Target: 3-hydroxyacyl-ACP dehydratase from Mucilaginibacter (possibly one domain of the full protein): MPVNNNDLFHVLRIDKLDGMIVAKLGIDRDSEILKGHFPGHPVVPGACMLQVVKDVLEDSLGTTLRLKKADHLKFMSLVDPTERETVQLEIVYRDAGQEETFVTAKVSADENICFKLQCTFVKI

Starting binder, a 63-residue minibinder: GPEELLKALKKKIKEFNKQKKPDIFEVIIELQAMAAEAIKYFIYSYDEDTGEWSVRFDEEALQ

Backbone model:
């Protein structure tokens, strides 16, 4: 079943520099995603972290992307939405020509990195 | 233990790799559910050109 994270994260603040995006994301604690992801013990799904990287990058570039390759997907820690209202997203990207974008991204809760990604997206 | 969990993850990934273009997000959901709190010990990779997922220990997390 595909994960739709538009109900889980919302952008509170976004700063864009050349090749870098930094965003503060709010967590919707009432999201149906969290109810299905361990009733009584909610955890932000790792799939939602990948999805939000993709969604934010797509919005920023004005394109649709497909994941071509992930060299590293690391889920460093579980995110408990009852303990946190926000996370920070950092995306560093460079256009490699030929419709490809190289991406390094991370999601952090305070000073703790929760998710790291090194990948290549392809523009559709 | 972690060795047994790695073997289980590899077996599940092998099942996904037999599918034609498995949904990337469903793969991640299943792998996270299997690893639970041990998720931090593993690094996952994906390559569309081969159609394959893989998993390995994150040696830094084991230190």
């Amino acid at each position: 079943m595909p994960v739709n994270n538009n109900d889980l994260f919302h952008v509170l603040r976004i700063d864009k520099l050349d090749g870098m995006i930094v965003a503060k994301l709010g967590i919707d604690r009432d999201s149906e995603i969290l109810k299905g992801h361990f009733p009584g013990h909610p955890v932000v799904p790792g799939a939602c972290m990948l999805q939000v990287v993709k969604d934010v990058l797509e919005d920023s570039l004005g394109t649709t992307l497909r994941l071509k390759k992930a060299d590293h997907l690391k889920f460093m820690s579980l995110v408990d939405p009852t303990e946190r209202e926000t996370v920070q997203l950092e995306i560093v990207y460079r256009d490699a020509g030929q419709e490809e974008t190289f991406v390094t991204a991370k999601v952090s809760a305070d000073e703790n990195i929760c998710f790291k990604l090194q990948c290549t997206f392809v523009k559709i | 233990g972690p060795e047994e969990l790695l073997k289980a993850l590899k077996k599940k990934i092998k099942e996904f790799n037999k599918q034609k273009k498995p949904d990337i997000f469903e793969v991640i959901i299943e792998l996270q559910a299997m690893a639970a709190e041990a998720i931090k010990y593993f690094i996952y990779s994906y390559d569309e050109d081969t159609g394959e997922w893989s998993v390995r220990f994150d040696e830094e997390a084991l230190q």

The structures and binding outcomes described here were all computed, not measured, and any of them could be mistaken.

## Step 1: S45N

Ser45 sat in the binder's first strand, and its side chain hydrogen-bonded to the backbone of the target's Asp71. The change swapped one small polar residue for a slightly larger one. The incumbent here was the starting design.

S45N in the binder: likely on par with the incumbent, which was kept. Asn45 was modelled making the same hydrogen bond to Asp71. Elsewhere, the binder's Tyr46 gained contact with the target's Lys68, while Phe25 lost its contact with Val3. The likely reason for the tie is that both side chains are polar and could fill the same role.

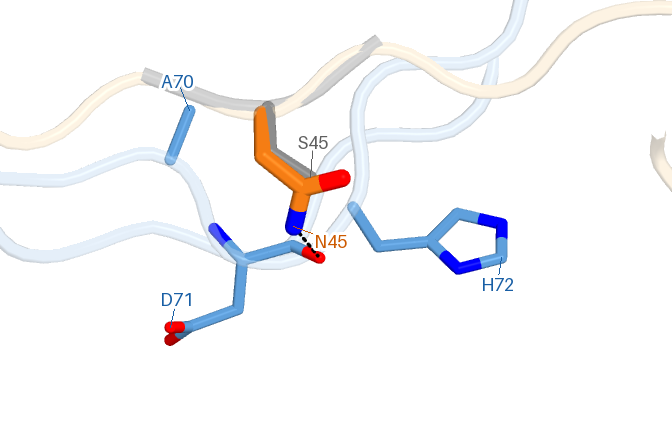
Close-up of S45N, with the old side chain in gray, the new one in orange and the target's Ala70, Asp71 and His72 in blue. Dashes in these pictures mark polar contacts in a single prediction; the text counts only contacts that most of the models share.

## Step 2: E26R

Glu26, on the binder's second helix, packed against Met1 at the start of the target chain, and its side chain hydrogen-bonded to that residue's backbone. The change reversed the charge, from negative to positive.

Summary for E26R and predicted binding to the target: no clear direction, so the starting design remained the incumbent. Arg26 had no lasting contact with the target, and the binder's Phe25 again lost its contact with Val3. Since losing the Met1 contacts cost nothing noticeable, they probably contributed little to the predicted binding.

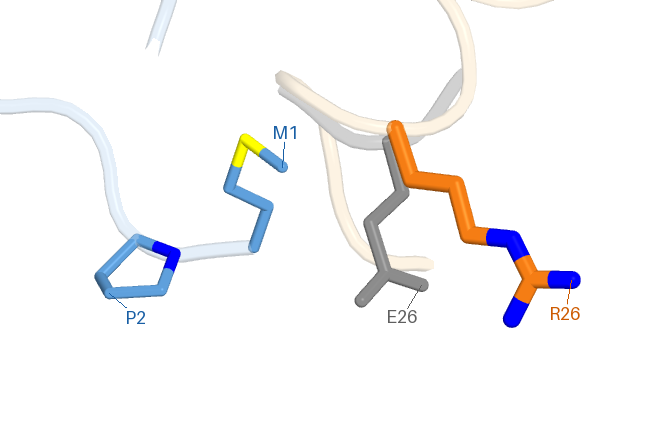
Close-up of E26R, with the target's Met1 and Pro2 drawn.

## Step 3: S45T and A61E

Two changes were made together. S45T returned to the strand position whose serine hydrogen-bonded to the backbone of the target's Asp71. A61E placed a negative charge in a loop near the binder's C-terminus, where Ala61 had touched nothing on the target.

Engineered into the incumbent, the pair was predicted to tighten binding to the target, and the double variant became the new incumbent. The contacts were modest: Thr45 only grazed the target's Ala70 and Asp71, without the old hydrogen bond, and Glu61 came lightly against Lys74 and Met76. Lys40 of the binder lost its contact with Met76. Attraction between Glu61 and the positive Lys74 may have helped, but the two changes were never separated, so neither can be credited alone.

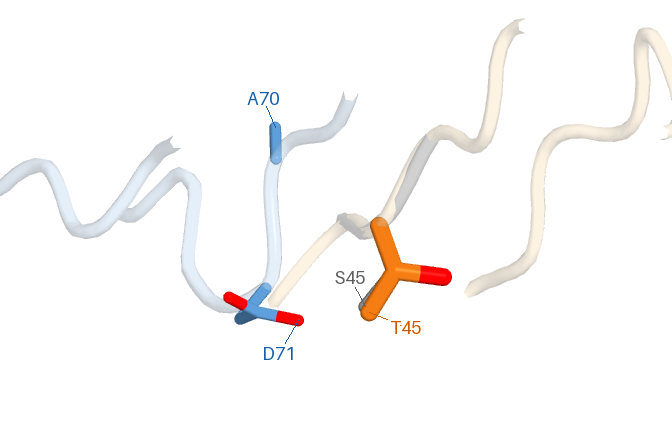
Close-up of S45T, with the target's Ala70 and Asp71 drawn.

## Step 4: K21L and E48N

K21L replaced a charged loop residue that touched nothing on the target. E48N altered a busier loop position: Glu48 packed on the target's Arg66 and Lys68, formed a salt bridge with Arg66, and paired backbone to backbone with Lys68.

K21L with E48N on the target: a probable wash, by prediction, and the incumbent stayed. Leu21 still touched nothing. Asn48 lost the salt bridge but kept the backbone pairing and packing with Lys68, and its side chain gained a hydrogen bond to the backbone of the target's Leu67. The binder's Ile24 lost its contact with Leu67. The new hydrogen bond may have offset the lost charge pair, though a joint test cannot confirm it.

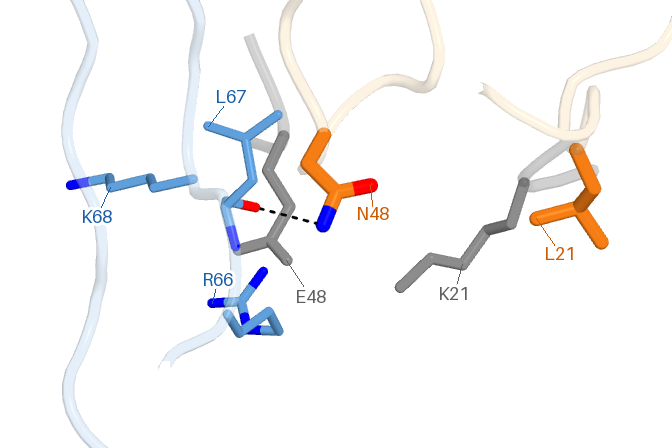
Close-up of E48N and K21L, with the target's Arg66, Leu67 and Lys68 drawn.

## Step 5: F42Q

Phe42, in the binder's first strand, made only light contact with the target's Leu73 and Lys74. The change put a polar, uncharged side chain in place of a large aromatic one.

With F42Q in the binder, predicted affinity for the target fell sharply, and the incumbent was retained. The binder no longer had a reliable modelled position on the target, so there were no new contacts to interpret. Because Phe42 touched the target so little, its main job was probably within the binder, where a large aromatic side chain can help hold a small protein together.

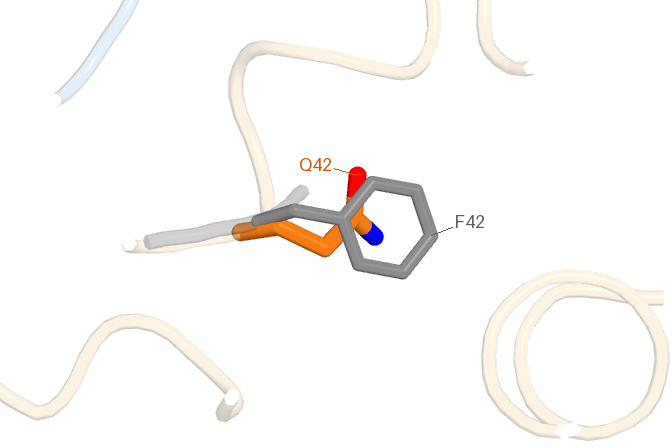
Close-up of F42Q, where no target residue lies near enough to be drawn.

## Step 6: I39L

Ile39, in the loop leading into the first strand, packed against the target's Phe75, Ser77 and Leu78. The change kept the side chain's size and greasy character and altered only its branching.

As a variant of the incumbent, I39L was predicted to be an equally effective binder of the target, so the incumbent did not change. Leu39 still packed on Phe75 and Leu78 but lost Ser77. Keeping a hydrophobic side chain against the two hydrophobic neighbors was probably what mattered here.

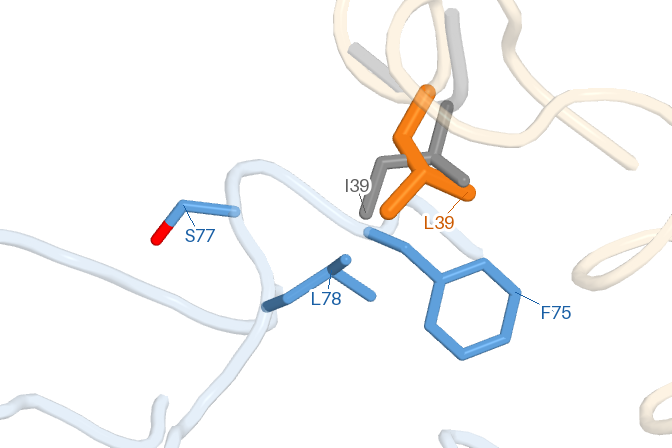
Close-up of I39L, with the target's Phe75, Ser77 and Leu78 drawn.

## Step 7: D47E

Asp47, near the end of the binder's first strand, lightly touched the target's Lys68 and Lys69. The change lengthened the side chain and kept its negative charge.

D47E in the binder: likely on par with the incumbent, which was carried on. Glu47 packed more firmly on Lys69, and the binder's Lys40 regained contact with Met76. Both acids suit a neighborhood rich in lysine, which probably explains why the swap was neutral.

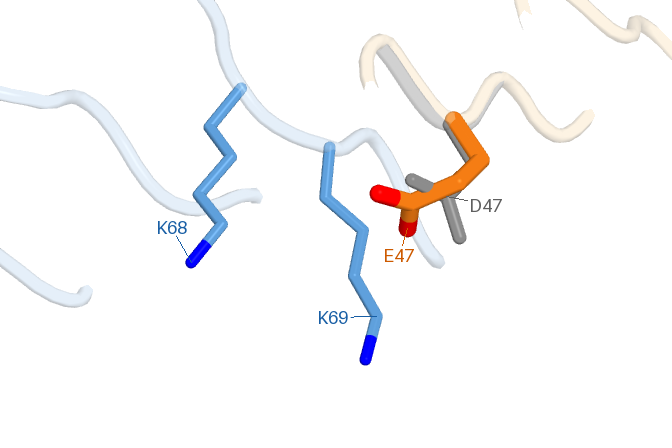
Close-up of D47E, with the target's Lys68 and Lys69 drawn.

## Step 8: F42V

This change returned to position 42, where the incumbent's phenylalanine grazed the target's Leu73 and Lys74. Valine is hydrophobic, unlike the glutamine tried earlier, but much smaller than phenylalanine and not aromatic.

Summary for F42V and predicted binding to the target: strongly downward, with the incumbent unchanged. Once more the binder had no dependable modelled placement. Glutamine and valine differ in polarity but share the loss of a large aromatic ring, so the ring's bulk is the likelier requirement, not hydrophobicity alone.

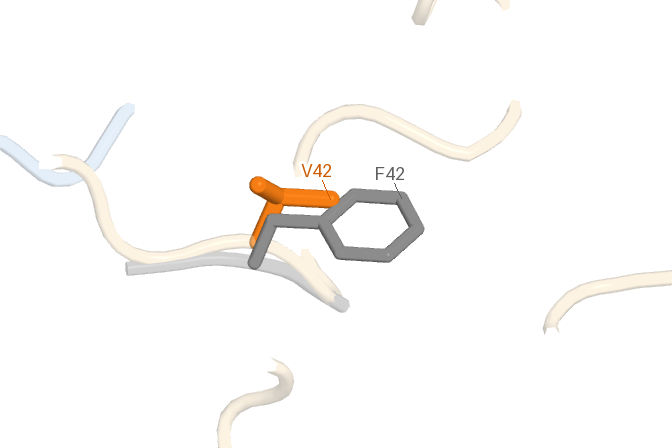
Close-up of F42V, where no target residue lies near enough to be drawn.

## Step 9: Y44K

Tyr44, in the middle of the first strand, packed on the target's Leu73 and Phe75 and paired backbone to backbone with Leu73. The change replaced its aromatic ring with a flexible, positively charged chain.

Engineered into the incumbent, Y44K was predicted to loosen binding to the target severely, and the incumbent stood. No trustworthy placement of the binder remained. A charged lysine is a poor substitute for an aromatic ring against two hydrophobic residues, which is the probable cause.

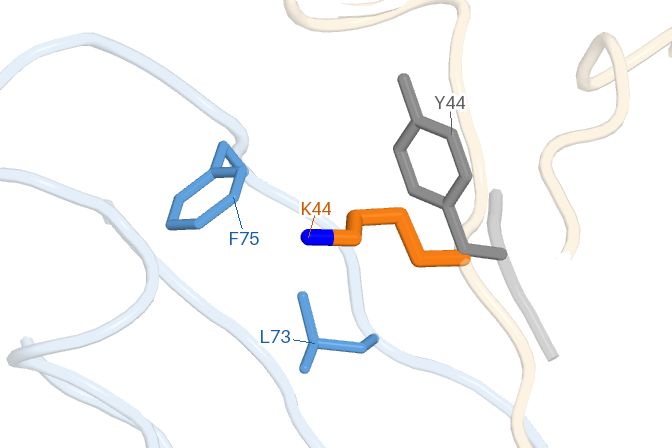
Close-up of Y44K, with the target's Leu73 and Phe75 drawn.

## Step 10: I43L

Ile43, also in the first strand, packed on the target's His72. The change was another swap between hydrophobic residues of equal size.

I43L on the target: a probable impairment, by prediction, so the incumbent was kept. Leu43 packed on both His72 and Lys74. Lys40 of the binder gained contact with Met76 but lost its backbone hydrogen bond to Lys74, while Glu60 formed a salt bridge with that same lysine. This mix of gains and one loss does not clearly explain the poorer result.

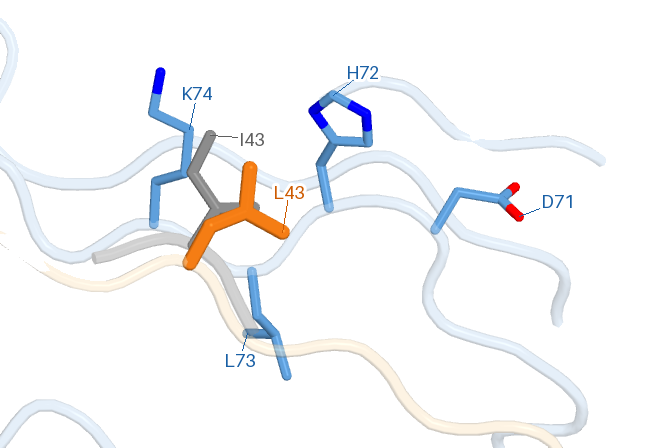
Close-up of I43L, with the target's Asp71, His72, Leu73 and Lys74 drawn.

## Step 11: I28Y and E48Q

I28Y altered the second helix, where Ile28 packed on the target's Ala47, Leu50, Leu73 and Phe75. E48Q removed the charge from the loop residue that bridged to Arg66 and packed on Arg66 and Lys68.

With both changes in the binder, predicted affinity for the target fell steeply, and the incumbent stayed in place. Tyr28 packed on Pro45, Gly46 and Phe75 but no longer reached Ala47, Leu50 or Leu73. Gln48 kept the backbone pairing with Lys68 and packed on Leu67, without the salt bridge. Nearby, Ile24 lost Leu67, and Phe25 traded Leu50 and Gln51 for Cys48. The bulkier tyrosine may have disturbed the helix packing, but the pair was not tested apart.

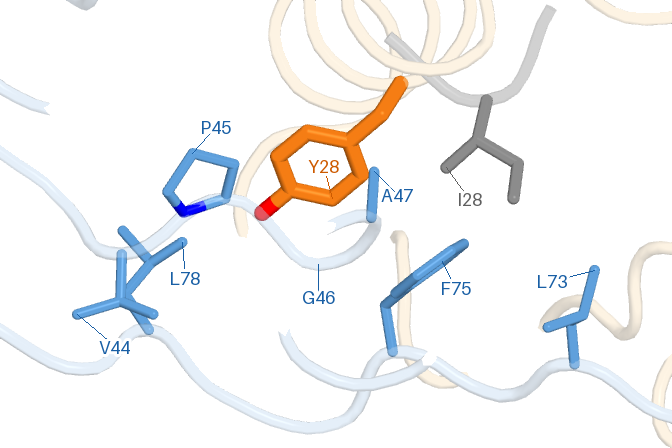
Close-up of I28Y, with the target's Val44, Pro45, Gly46, Ala47, Leu73, Phe75 and Leu78 drawn.

## Step 12: K21H

Lys21, in a binder loop, had no lasting contact with the target. Histidine is also polar, but shorter and less often charged.

As a variant of the incumbent, K21H was predicted to be an equally effective binder of the target, and the incumbent was unchanged. His21 also touched nothing lasting, though the binder's Lys40 gained contact with Met76. A position this detached from the target probably has little direct say in binding.

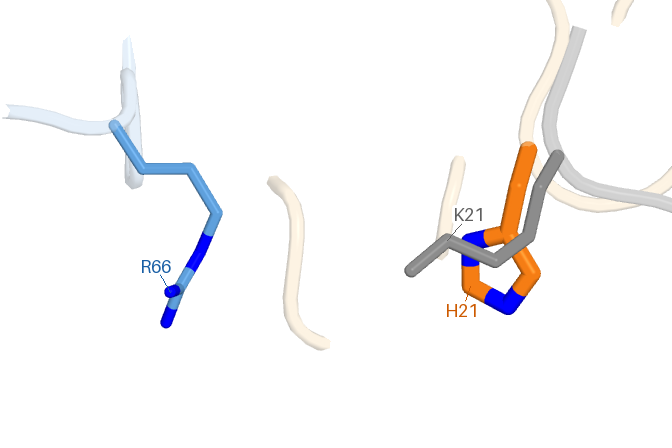
Close-up of K21H, with the target's Arg66 drawn.

## Step 13: F57L

Phe57, in the binder's second strand, had no lasting contact with the target. The change exchanged an aromatic side chain for a smaller hydrophobic one.

F57L in the binder: likely a better binder than the incumbent, whose place it took. Leu57 did not touch the target either, and no other contact changed. The contacts therefore leave the gain unexplained; a better fit inside the binder is possible, but only a guess.

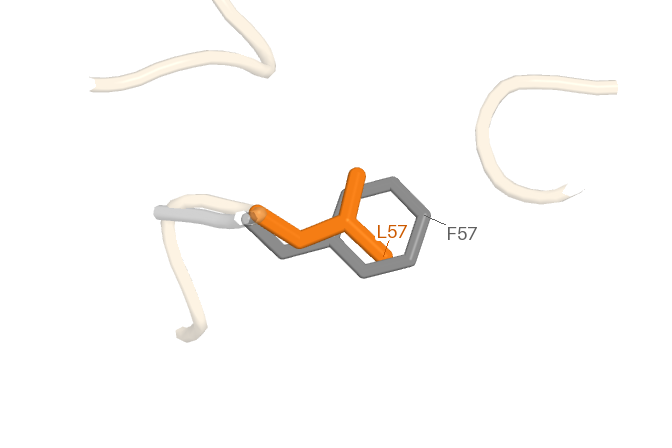
Close-up of F57L, where no target residue lies near enough to be drawn.

## Step 14: D58E

Asp58, in the loop just after the second strand, packed on the target's Lys74 and formed a salt bridge with it. The change kept the charge on a slightly longer side chain.

Summary for D58E and predicted binding to the target: strongly downward, leaving the F57L design as the incumbent. Glu58 still packed on Lys74 and kept the salt bridge, and the binder's Lys40 gained Met76. Ile39, however, lost Ser77 and Leu78. The extra length may have shifted the loop, yet the surviving contacts do not account for so large a drop.

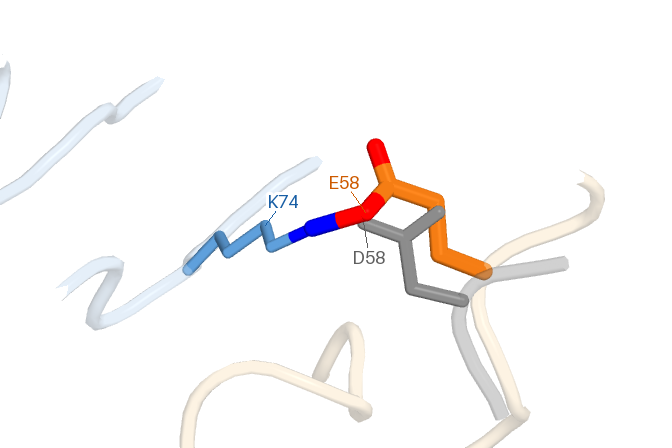
Close-up of D58E, with the target's Lys74 drawn.

## Step 15: F25T and W53L

F25T shortened a second-helix side chain that packed on the target's Ala47, Leu50 and Gln51. W53L replaced a second-strand tryptophan that only brushed the target's Leu73.

Engineered into the incumbent, the pair was predicted to loosen binding to the target, and the incumbent was retained. Thr25 kept only Ala47, Leu53 touched nothing lasting, and the binder's Ile28 lost Leu50. Thr45 packed on Asp71 in partial exchange. The loss of hydrophobic surface is the probable reason, though the share owed to each change is unknown.

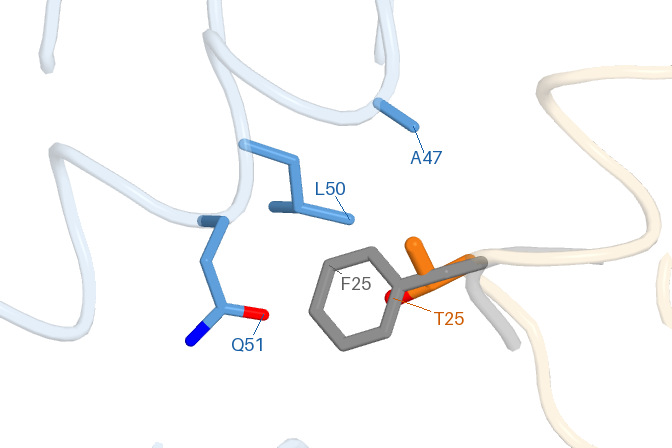
Close-up of F25T, with the target's Ala47, Leu50 and Gln51 drawn.

## Step 16: I29L

Ile29, on the second helix, packed on the target's Ala47. The change was a like-for-like hydrophobic swap.

I29L on the target: a probable wash, by prediction, and the incumbent held its place. Leu29 packed on His37 and Pro45 as well as Ala47. The added contacts brought no visible gain, perhaps because the side chain's character was the same.

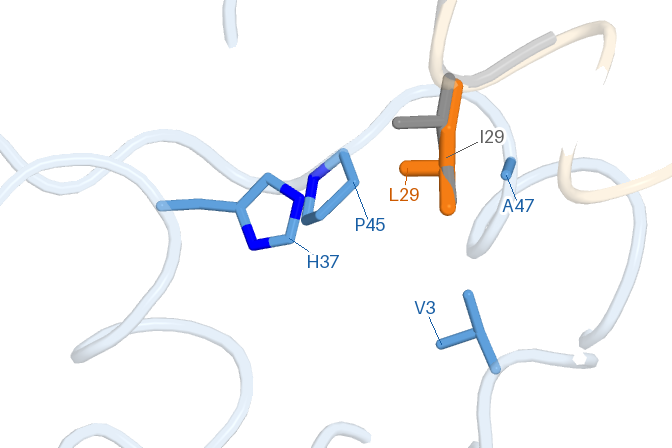
Close-up of I29L, with the target's Val3, His37, Pro45 and Ala47 drawn.

## Step 17: I29T and K40P

I29T put a smaller, partly polar side chain at the position that packed on the target's Ala47. K40P altered the loop before the first strand, where the backbone of Lys40 hydrogen-bonded to Lys74.

With both changes in the binder, predicted affinity for the target fell, and the incumbent was kept. Thr29 only skimmed His37 and Ala47. Pro40 lightly touched Lys74, Phe75 and Met76, but the backbone hydrogen bond was gone. Ile43 gained Lys74, and Ile39 lost Ser77. The missing hydrogen bond may have contributed, but the joint test cannot divide the blame.

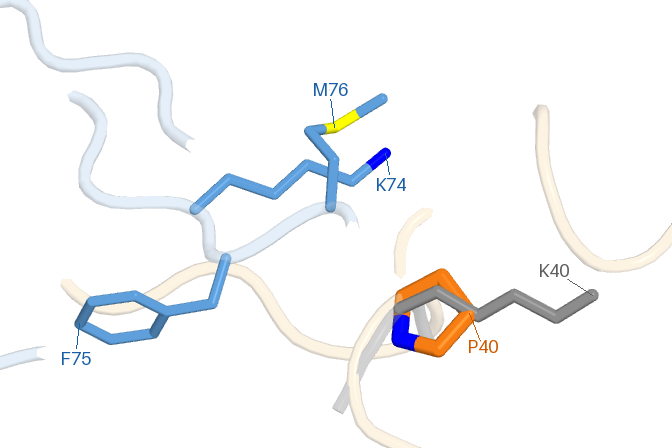
Close-up of K40P, with the target's Lys74, Phe75 and Met76 drawn.

## Step 18: I29N

This change tested position 29 alone, again starting from the isoleucine that packed on the target's Ala47. Asparagine is fully polar and can form hydrogen bonds through its side chain.

As a variant of the incumbent, I29N was predicted to be a stronger binder of the target, and it became the new incumbent. Asn29 still packed on Ala47, and its side chain hydrogen-bonded to the backbones of Gly46 and Ala47. The binder's Gln32 gained a hydrogen bond to the backbone of Val44 and contact with Leu78, and Lys40 gained Met76. Ile28 lost Ala47, and Tyr44 lost Phe75. The new hydrogen bonds are the likeliest source of the gain.

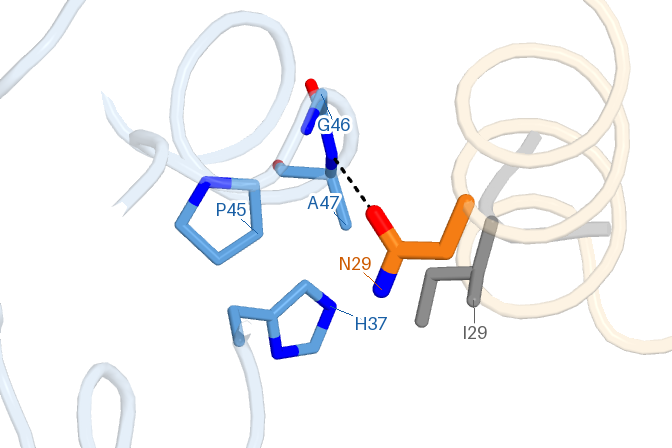
Close-up of I29N, with the target's His37, Pro45, Gly46 and Ala47 drawn.

## The final design

The best design overall was the one from step 18, carrying I29N, S45T, F57L and A61E. It was predicted to bind far better than the starting design.

Final binder: GPEELLKALKKKIKEFNKQKKPDIFEVINELQAMAAEAIKYFIYTYDEDTGEWSVRLDEEELQ

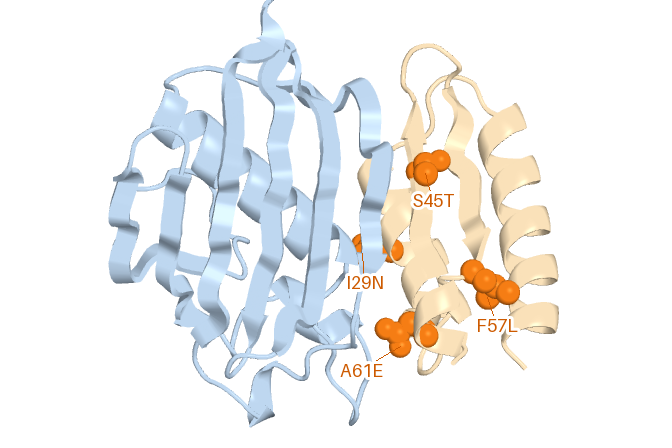
The whole final complex, with the target in pale blue, the binder in pale orange and the side chains that differ from the start as orange spheres.

## What this target wants from a binder

The predictions favored a second helix that lays hydrophobic side chains over the target's Ala47, Leu50, Leu73 and Phe75. Ile28 and Phe25 did this work, and the designs that changed them fared worse, though always alongside a second change. Beside them, position 29 favored asparagine, which could hydrogen-bond to the backbones of Gly46 and Ala47. Leucine there only matched isoleucine, and threonine came with a loss shared with K40P.

In the first strand, the predictions favored keeping Tyr44 against Leu73 and a large aromatic at position 42, where both smaller replacements failed badly. Ile43 was preferred to leucine. Position 39 needed a hydrophobic side chain, but isoleucine and leucine served equally.

The target's Arg66, Lys68, Lys69 and Lys74 suited acidic partners. Asp58 is best left alone, since even glutamate was predicted to do much worse. Position 47 accepted either acid. Glu48 looked useful but not strictly essential, as asparagine held even when paired with K21L. Glu61 may help near Lys74, but it was tested only with S45T.

Positions 21 and 26 tolerated change and offered little leverage. Position 57 is a reminder that a residue away from the target can still matter: leucine was favored there for reasons the contacts do not show. The main things to avoid are a charge in place of Tyr44, loss of the ring at 42 and, more tentatively, extra bulk at 28 or a proline at 40.